An antibody Fv against a Streptomyces DUF6193 protein

The surface this antibody covers is a largely hydrophobic strand and a neighbouring helix, bordered by loops and acidic side chains. It belongs to a DUF6193 family natural product biosynthesis protein from Streptomyces.

Target sequence: HPPMRTREEEWNVILGEYKPPHLPDSRATEEMWRLLSAAYNNPTFRALYPSISTWSLTVSDADSFADIKDELPAVSATSGEYRVLAWPYREGVCLFLTSDPAEAVEFAAELIEARRADTSEGRP

Starting Fv: VH: QVQLVQSGAEVKKPGSSVKVSCKASGGTFNTYYHHWVRQAPGQGLEWIGRIFPKFDYTNYNQKFKGRATITADKSTSTAYMELSSLRSEDTAVYYCARFRDYSPYEKPYWGQGTLVTVSS VL: QIQLTQSPSSLSASVGDRVTITCSASSSVSVLYWYQQKPGKAPKAWIYYASNLESGVPSRFSGSGSGTDYTLTISSLQPEDFATYYCQQGYGRSVTFGGGTKVEIK

Computed backbone of the complex, before any changes:
């Protein structure tokens, strides 16, 4: 029964794991740090529960790890490129490709906000 | 197999609008970008814009922003492109298309084209 | 927006010739496509991800390049290869086509 981390606590943990110089010197780790930094600076992403798997940042409306669902866009970092993936992210549908992690985060945030608006409106 | 079937040719007067349709069949519609490309007589290909129907997400070539409107009807698997304030230089064949975009697994498809003629 | 410059804009060649067409991007792209178009027809996808042939494309076609500089090569030109070839990229929020290269009979 370890205590469940809050959204803000989870962000602090994953940012701490990737923050230089704390990390091994690798391109993949540096690319992921840049992505996480951009995402934490984005209000839409910061308000969500973060998770990292296989160089991809996923986010969820969940209040804790136990309630995470794969229902929002993900951002993947590979070889200097950032891909915004539609959910479920494991199907690999790429919506957007850029070398700028802030641009990838902004695109994904726009999708998240549009999804929330449609759900609350009950559009046909 | 996916097919993209476009509406028929149109003759329009300057200042009017045209709306071209593109019905997709034989596959999933909502989770792919649908692109619009035009080609004036004797000219190259010119991208107008695209839509991702699941999210109603659009991107436009800046040249057409304010005149082009791309929409999709998920219930009929049909994409639309409307171009307003038509001029003679808008005379072109208008294509709808699906590209591979960012995936080696997606197959590209093109509609047959729709000739739009703008003349007095 | 990334600009694609194709060279040459047109060329005349004989059956059997080796033909090379270039496409130069104003900044680096990760994905580049080639299309073949014959008069009165929709474009056909020809090469994807710079070097992969679409299904049904003859092996005399090849593509290469990365970053900003890409080529399409026809090793031995055939009568059915006379067409216009376009490169295309979709990096970021926009799609760009090159201006085209028309391959004509000499």
């Amino acid at each position: 029964h370890p205590p469940m981390r809050t959204r803000e606590e989870e962000w602090n943990v994953i940012l701490g794991e990737y923050k230089p110089p704390h990390l091994p010197d690798s391109r993949a780790t540096e690319e992921m740090w840049r992505l996480l930094s951009a995402a934490y600076n984005n209000p839409t992403f910061r308000a969500l529960y973060p998770s990292i798997s296989t160089w991809s940042l996923t986010v969820s409306d969940a209040d804790s790890f136990a309630d995470i669902k794969d229902e929002l866009p993900a951002v993947s970092a590979t070889s200097g490129e950032y891909r915004v993936l539609a959910w479920p992210y494991r199907e690999g549908v790429c919506l957007f490709l850029t070398s700028d992690p802030a641009e990838a985060v902004e695109f994904a945030a726009e999708l998240i906000e549009a999804r929330r608006a449609d759900t609350s409106e009950g559009r046909p | 197999q996916v097919q993209l079937v476009q509406s028929g040719a149109e003759v329009k007067k300057p200042g009017s609008s045209v709306k071209v349709s593109c019905k997709a069949s034989g596959g999933t519609f909502n989770t792919y970008y649908h692109h619009w490309v035009r080609q004036a007589p004797g000219q190259g290909l010119e991208w107008i814009g695209r839509i991702f129907p699941k999210f109603d997400y659009t991107n436009y070539n800046q040249k057409f922003k304010g005149r082009a409107t791309i929409t999709a009807d998920k219930s009929t698997s049909t994409a639309y492109m409307e171009l307003s304030s038509l001029r003679s230089e808008d005379t072109a064949v208008y294509y709808c298309a699906r590209f591979r975009d960012y995936s080696p697994y997606e197959k590209p498809y093109w509609g047959q084209g729709t000739l739009v003629t703008v003349s007095s | 927006q990334i600009q694609l410059t194709q060279s040459p804009s047109s060329l005349s060649a004989s059956v059997g010739d080796r033909v090379t067409i270039t496409c130069s991007a104003s900044s680096s792209v990760s994905v580049l496509y080639w299309y073949q178009q014959k008069p009165g027809k929709a474009p056909k996808a020809w090469i994807y991800y710079a070097s992969n042939l679409e299904s049904g494309v003859p092996s005399r076609f090849s593509g290469s390049g990365s970053g900003t500089d890409y080529t399409l090569t026809i090793s031995s030109l055939q009568p059915e290869d006379f067409a216009t070839y376009y490169c295309q990229q979709g990096y970021g929020r926009s799609v760009t086509f090159g201006g085209g290269t028309k391959v004509e009979i000499k």

All structures, and all verdicts on whether a mutation helps or harms binding, are computed rather than measured. Binder residues carry H: or L: for the heavy or light chain, target residues have no prefix, and numbering is sequential along each chain. Each trial modifies the working design, the best so far, which at first is the starting Fv.

Trial 1 makes H:Y102->W in CDR-H3, where the tyrosine lies along C94, L95, F96 and L97. Carrying tryptophan, the binder is predicted to bind less well than the working design. The variant cannot be placed reliably, so its contacts are unknown. The larger ring may fit this stretch less closely than tyrosine.

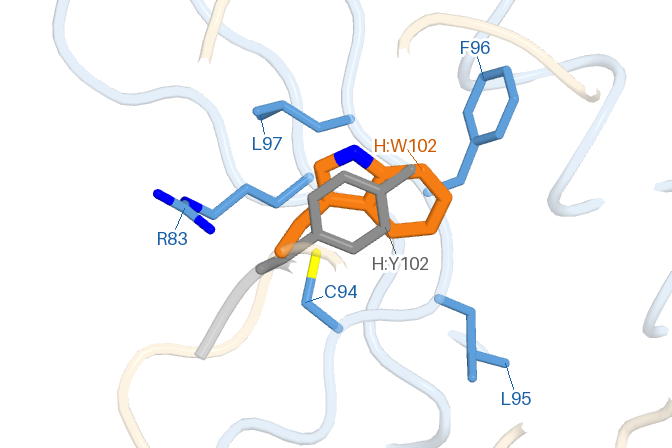
H:Y102->W beside C94 to L97, with the old side chain gray, the new one orange and target residues blue. Throughout, dashed lines are the polar contacts of just the one model drawn; only those that persist from model to model count as bonds in the text.

Trial 2 pairs H:F52->Y in CDR-H2 with L:S30->F in CDR-L1. The phenylalanine rests on L95, and the serine hydrogen-bonds to E81. If both go ahead, the working design is expected to remain the better binder. No dependable complex emerges. A phenyl ring cannot replace serine's hydroxyl, but either mutation could be responsible.

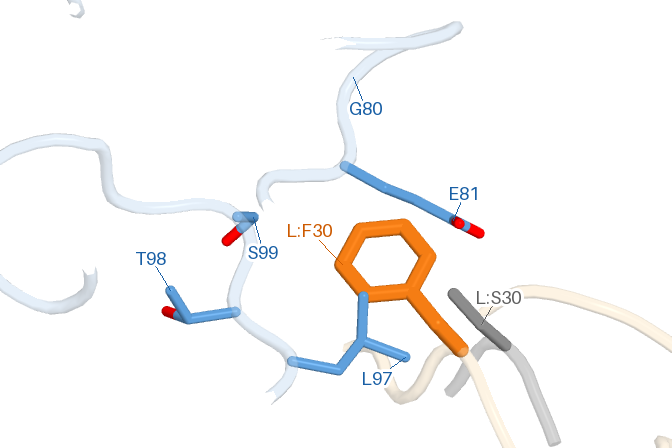
L:S30->F near E81, L97, T98 and S99.

Trial 3 makes L:Y91->H in CDR-L3. The tyrosine contacts L97 and T98 and hydrogen-bonds to the backbone and side chain of S99. Swap in histidine and the binder ends up weaker in the prediction. Its placement is uncertain, but the shorter side chain plausibly cannot supply both the packing and the bonds.

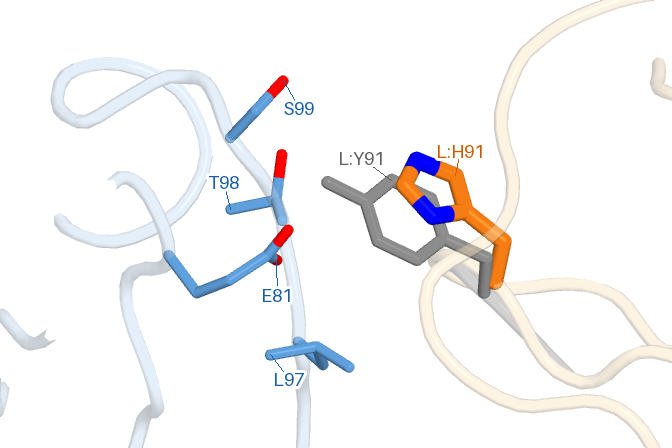
L:Y91->H overlaid on the earlier pose, with L97, T98 and S99.

Trial 4 makes H:P104->V at a CDR-H3 position with no stable target contact. With valine, modelled binding is impaired relative to the working design. Contacts do not explain this, and the pose is unresolved. Proline restricts the backbone and may hold the loop in shape.

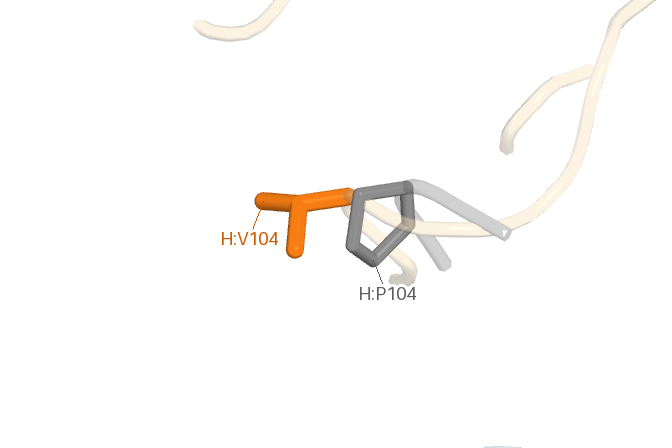
H:P104->V, with no target residue close enough to draw.

Trial 5 makes L:S30->T at the serine bonded to E81. If this goes ahead, the working design is predicted to bind better than the variant. The new geometry is unclear. Threonine keeps a hydroxyl, so the position may simply have little tolerance for extra bulk.

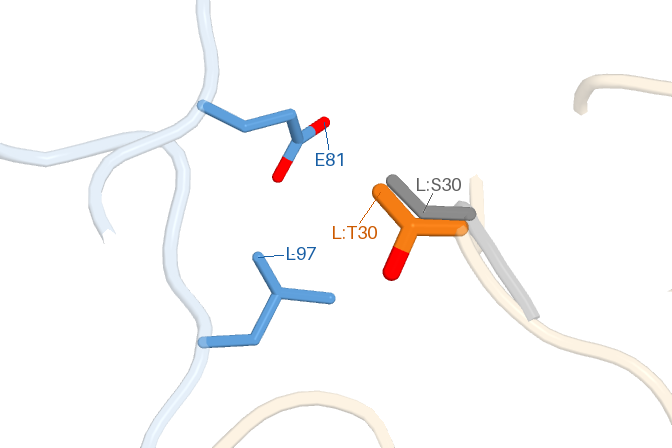
L:S30->T overlaid on the earlier pose, with E81 and L97.

Trial 6 makes H:Y102->R, replacing the ring that covers C94 to L97. Swap in arginine and the result is a weaker predicted binder, without a trustworthy pose. A flexible, charged chain is probably a poor cover for this mostly nonpolar patch.

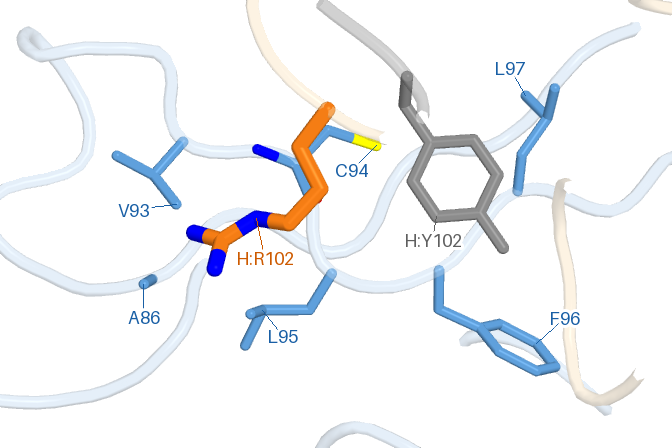
H:Y102->R overlaid on the earlier pose, with A86 and V93 to L97.

Trial 7 combines H:F52->P and H:F55->L in CDR-H2. Both rings touch L95, and H:F55 also meets W87 and L111. Carrying the pair, the binder falls below the working design in computed binding. No new contacts can be assigned. Lost aromatic surface or a loop distorted by proline could each account for it.

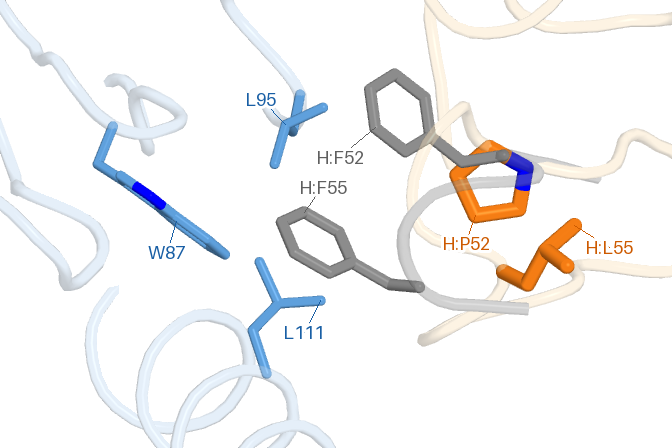
H:F52->P and H:F55->L overlaid on the earlier pose, with W87, L95 and L111.

Trial 8 tests H:F52->Y alone, on the ring against L95. If the hydroxyl is added, the working design stays ahead in predicted binding. The structure is uncertain, though a polar group may be costly beside leucine. This mutation could thus have contributed to the result of trial 2.

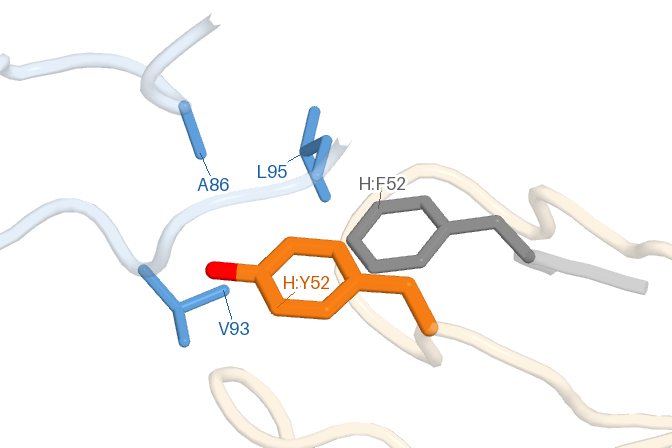
H:F52->Y near A86, V93 and L95.

Trial 9 makes H:R100->G in CDR-H3, where the arginine has no persistent contact with the target. Put in glycine and the binder is expected to be weaker. There is no reliable pose and no explanation in the contacts. Glycine may loosen the loop that presents H:Y102.

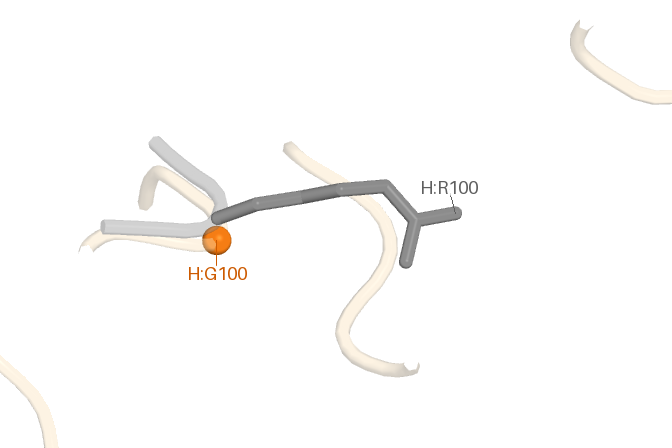
H:R100->G, with no target residue within drawing range.

Trial 10 joins H:K54->E, at a CDR-H2 lysine lying against W87, with H:Y102->M, at the tyrosine on C94 to L97. With both, predicted binding is poorer than the working design's. The complex is poorly defined, and the charge reversal cannot be separated from the loss of the ring.

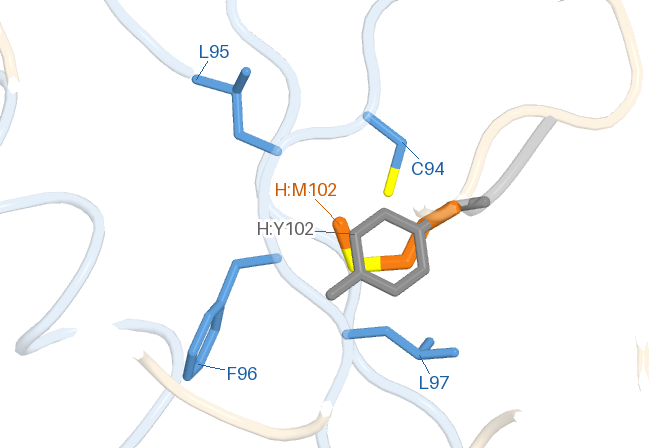
H:Y102->M beside C94, L95, F96 and L97.

Trial 11 makes L:G92->I in CDR-L3, where glycine only grazes F96 and L97. If isoleucine goes in, the working design is computed to be the better binder. The variant finds no convincing placement. A branched side chain may crowd the strand or strain the loop.

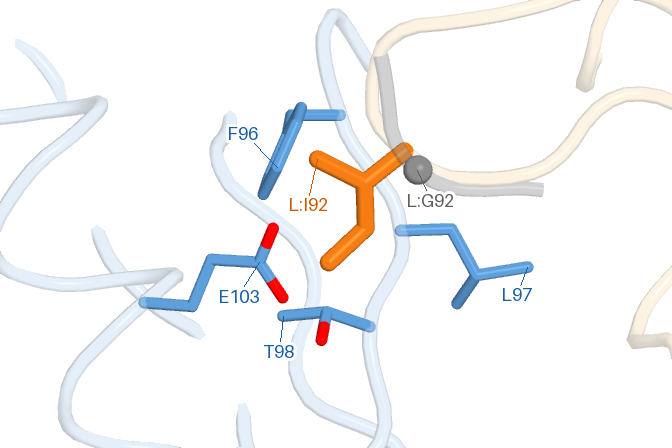
L:G92->I overlaid on the earlier pose, with F96, L97, T98 and E103.

Trial 12 makes H:Y102->E, again at the ring spanning C94 to L97. Swap in glutamate and modelled binding ends up weaker, with the pose unsettled. Since larger, positive and negative replacements all lose, the patch seems to prefer tyrosine's size and neutral aromatic face.

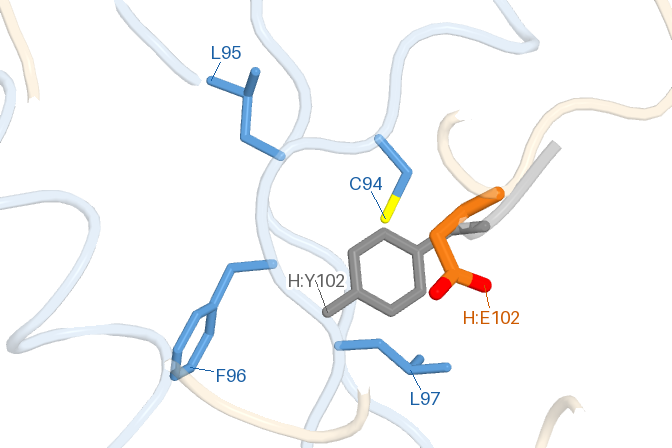
H:Y102->E beside C94, L95, F96 and L97.

Trial 13 combines H:K54->F, next to W87, with L:R93->E in CDR-L3. The arginine lies against F96 and F107 and forms a salt bridge with E110. Carrying both, the binder is predicted to be impaired relative to the working design. Its contacts cannot be read reliably. Repulsion between the new glutamate and E110 is plausible, but this trial isolates neither mutation.

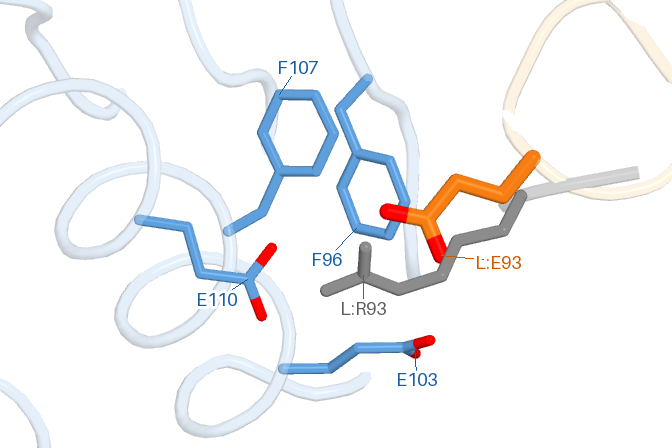
L:R93->E overlaid on the earlier pose, with F96, E103, F107 and E110.

Trial 14 pairs H:T31->D in CDR-H1 with H:D56->G in CDR-H2. The threonine just brushes V93, and the aspartate has no lasting target contact. If these go ahead, the working design is predicted to be outperformed, so both are carried forward. Neither new residue steadily touches the target, but H:F55 now reaches R115 and H:Y57 hydrogen-bonds to E110. The benefit therefore looks indirect, perhaps from CDR-H2 settling against the helix, and cannot be credited to either mutation alone.

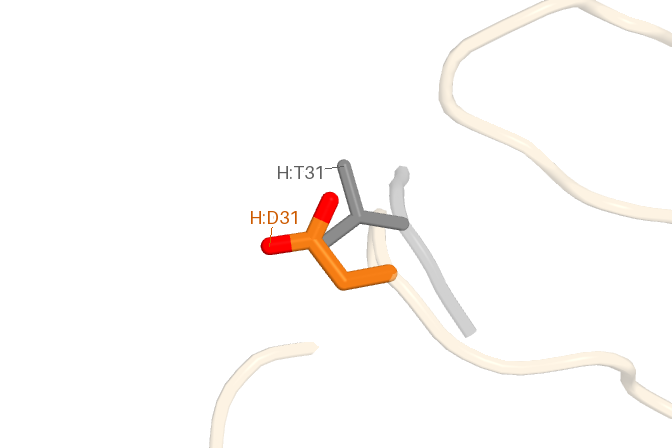
H:T31->D, with no target residue near enough to show.

Trial 15 makes H:K54->F alone in the new working design, where the lysine still leans on W87. Swap in phenylalanine and the binder ends up stronger in the prediction, so the mutation is kept. The ring lies against W87 and R115, and its backbone hydrogen-bonds to R115. Nearby, H:F55 gains a backbone-to-backbone hydrogen bond with R115, H:F52 meets V93, and H:Y57 meets A114. An aromatic ring probably suits a tryptophan and an arginine better than a positive lysine does. This casts suspicion on L:R93->E in trial 13, although the background there differs.

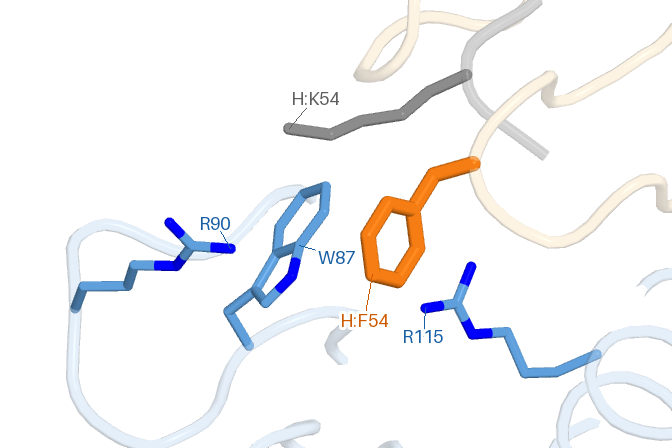
H:K54->F with W87, R90 and R115.

Trial 16 makes H:F55->T. The phenylalanine now sits among P73, A86, L95, L111 and R115, with its backbone bonded to that of R115. Carrying threonine, the binder is greatly impaired in predicted binding compared with the working design. No credible pose results. A short, polar side chain probably leaves this largely hydrophobic pocket unfilled.

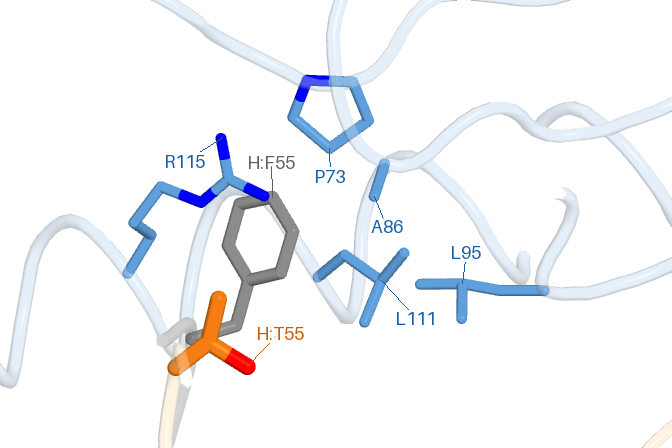
H:F55->T among P73, A86, L95, L111 and R115.

Trial 17 makes H:F55->Y in the same pocket. If this goes ahead, the variant is expected to outperform the working design as a binder, and it is adopted. Tyrosine keeps the same packing partners and hydrogen-bonds to the backbone of A86. Its backbone bond to R115 is no longer seen, nor is the contact of H:F52 with V93. Filling the pocket with a ring while satisfying a polar backbone group apparently outweighs those losses.

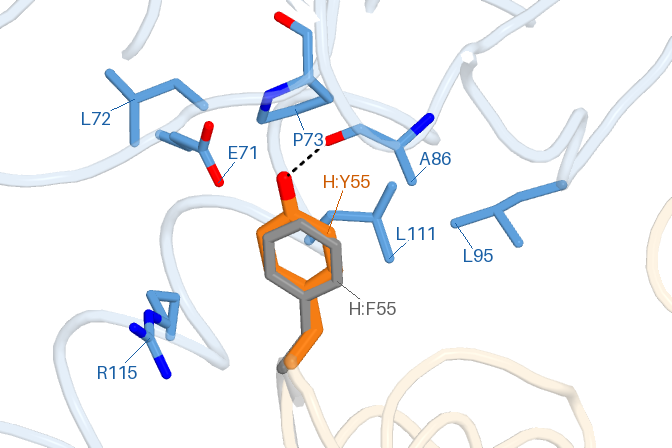
H:F55->Y among P73, A86, L95, L111 and R115.

The best design overall carries H:T31->D, H:K54->F, H:F55->Y and H:D56->G, with the light chain unchanged. It is predicted to bind far better than the starting Fv, and its interface is modelled with moderate confidence.

Final Fv: VH: QVQLVQSGAEVKKPGSSVKVSCKASGGTFNDYYHHWVRQAPGQGLEWIGRIFPFYGYTNYNQKFKGRATITADKSTSTAYMELSSLRSEDTAVYYCARFRDYSPYEKPYWGQGTLVTVSS VL: QIQLTQSPSSLSASVGDRVTITCSASSSVSVLYWYQQKPGKAPKAWIYYASNLESGVPSRFSGSGSGTDYTLTISSLQPEDFATYYCQQGYGRSVTFGGGTKVEIK

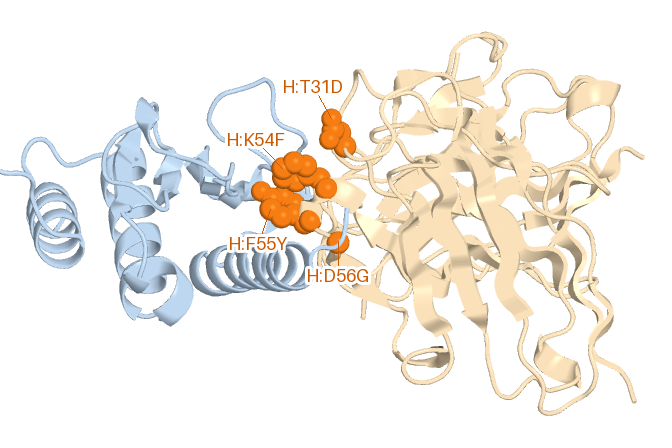
The whole final complex, with the target pale blue, the binder pale orange and side chains that differ from the start as orange spheres.

The predictions favor an aromatic CDR-H2 against this target. Phenylalanine suits H:52, on A86, W87 and L95, and also H:54, against W87 and R115. Tyrosine does best of the residues tried at H:55, where it fills the pocket and bonds to A86. H:Y57 lies along the helix from F107 to A114. H:D31, which touches W87 in the final model, and H:G56 are supported only as a pair. H:Y33 bonds to the L95 backbone, and framework H:K74 forms a salt bridge with D118 while close to the like charge of R115. These two and H:Y57 are untested by mutation.

Across the rest of the site, the predictions favor keeping tyrosines at H:102 and L:91 on the strand, a small serine at L:30 for E81, and arginine at L:93 opposite E110. They argue against a small polar residue at H:55, a hydroxyl on the H:52 ring, charge or extra bulk at H:102, and probably an acid at L:93. They also favor leaving H:R100, H:P104 and L:G92 alone, since these residues may shape their loops despite making little or no contact with the target.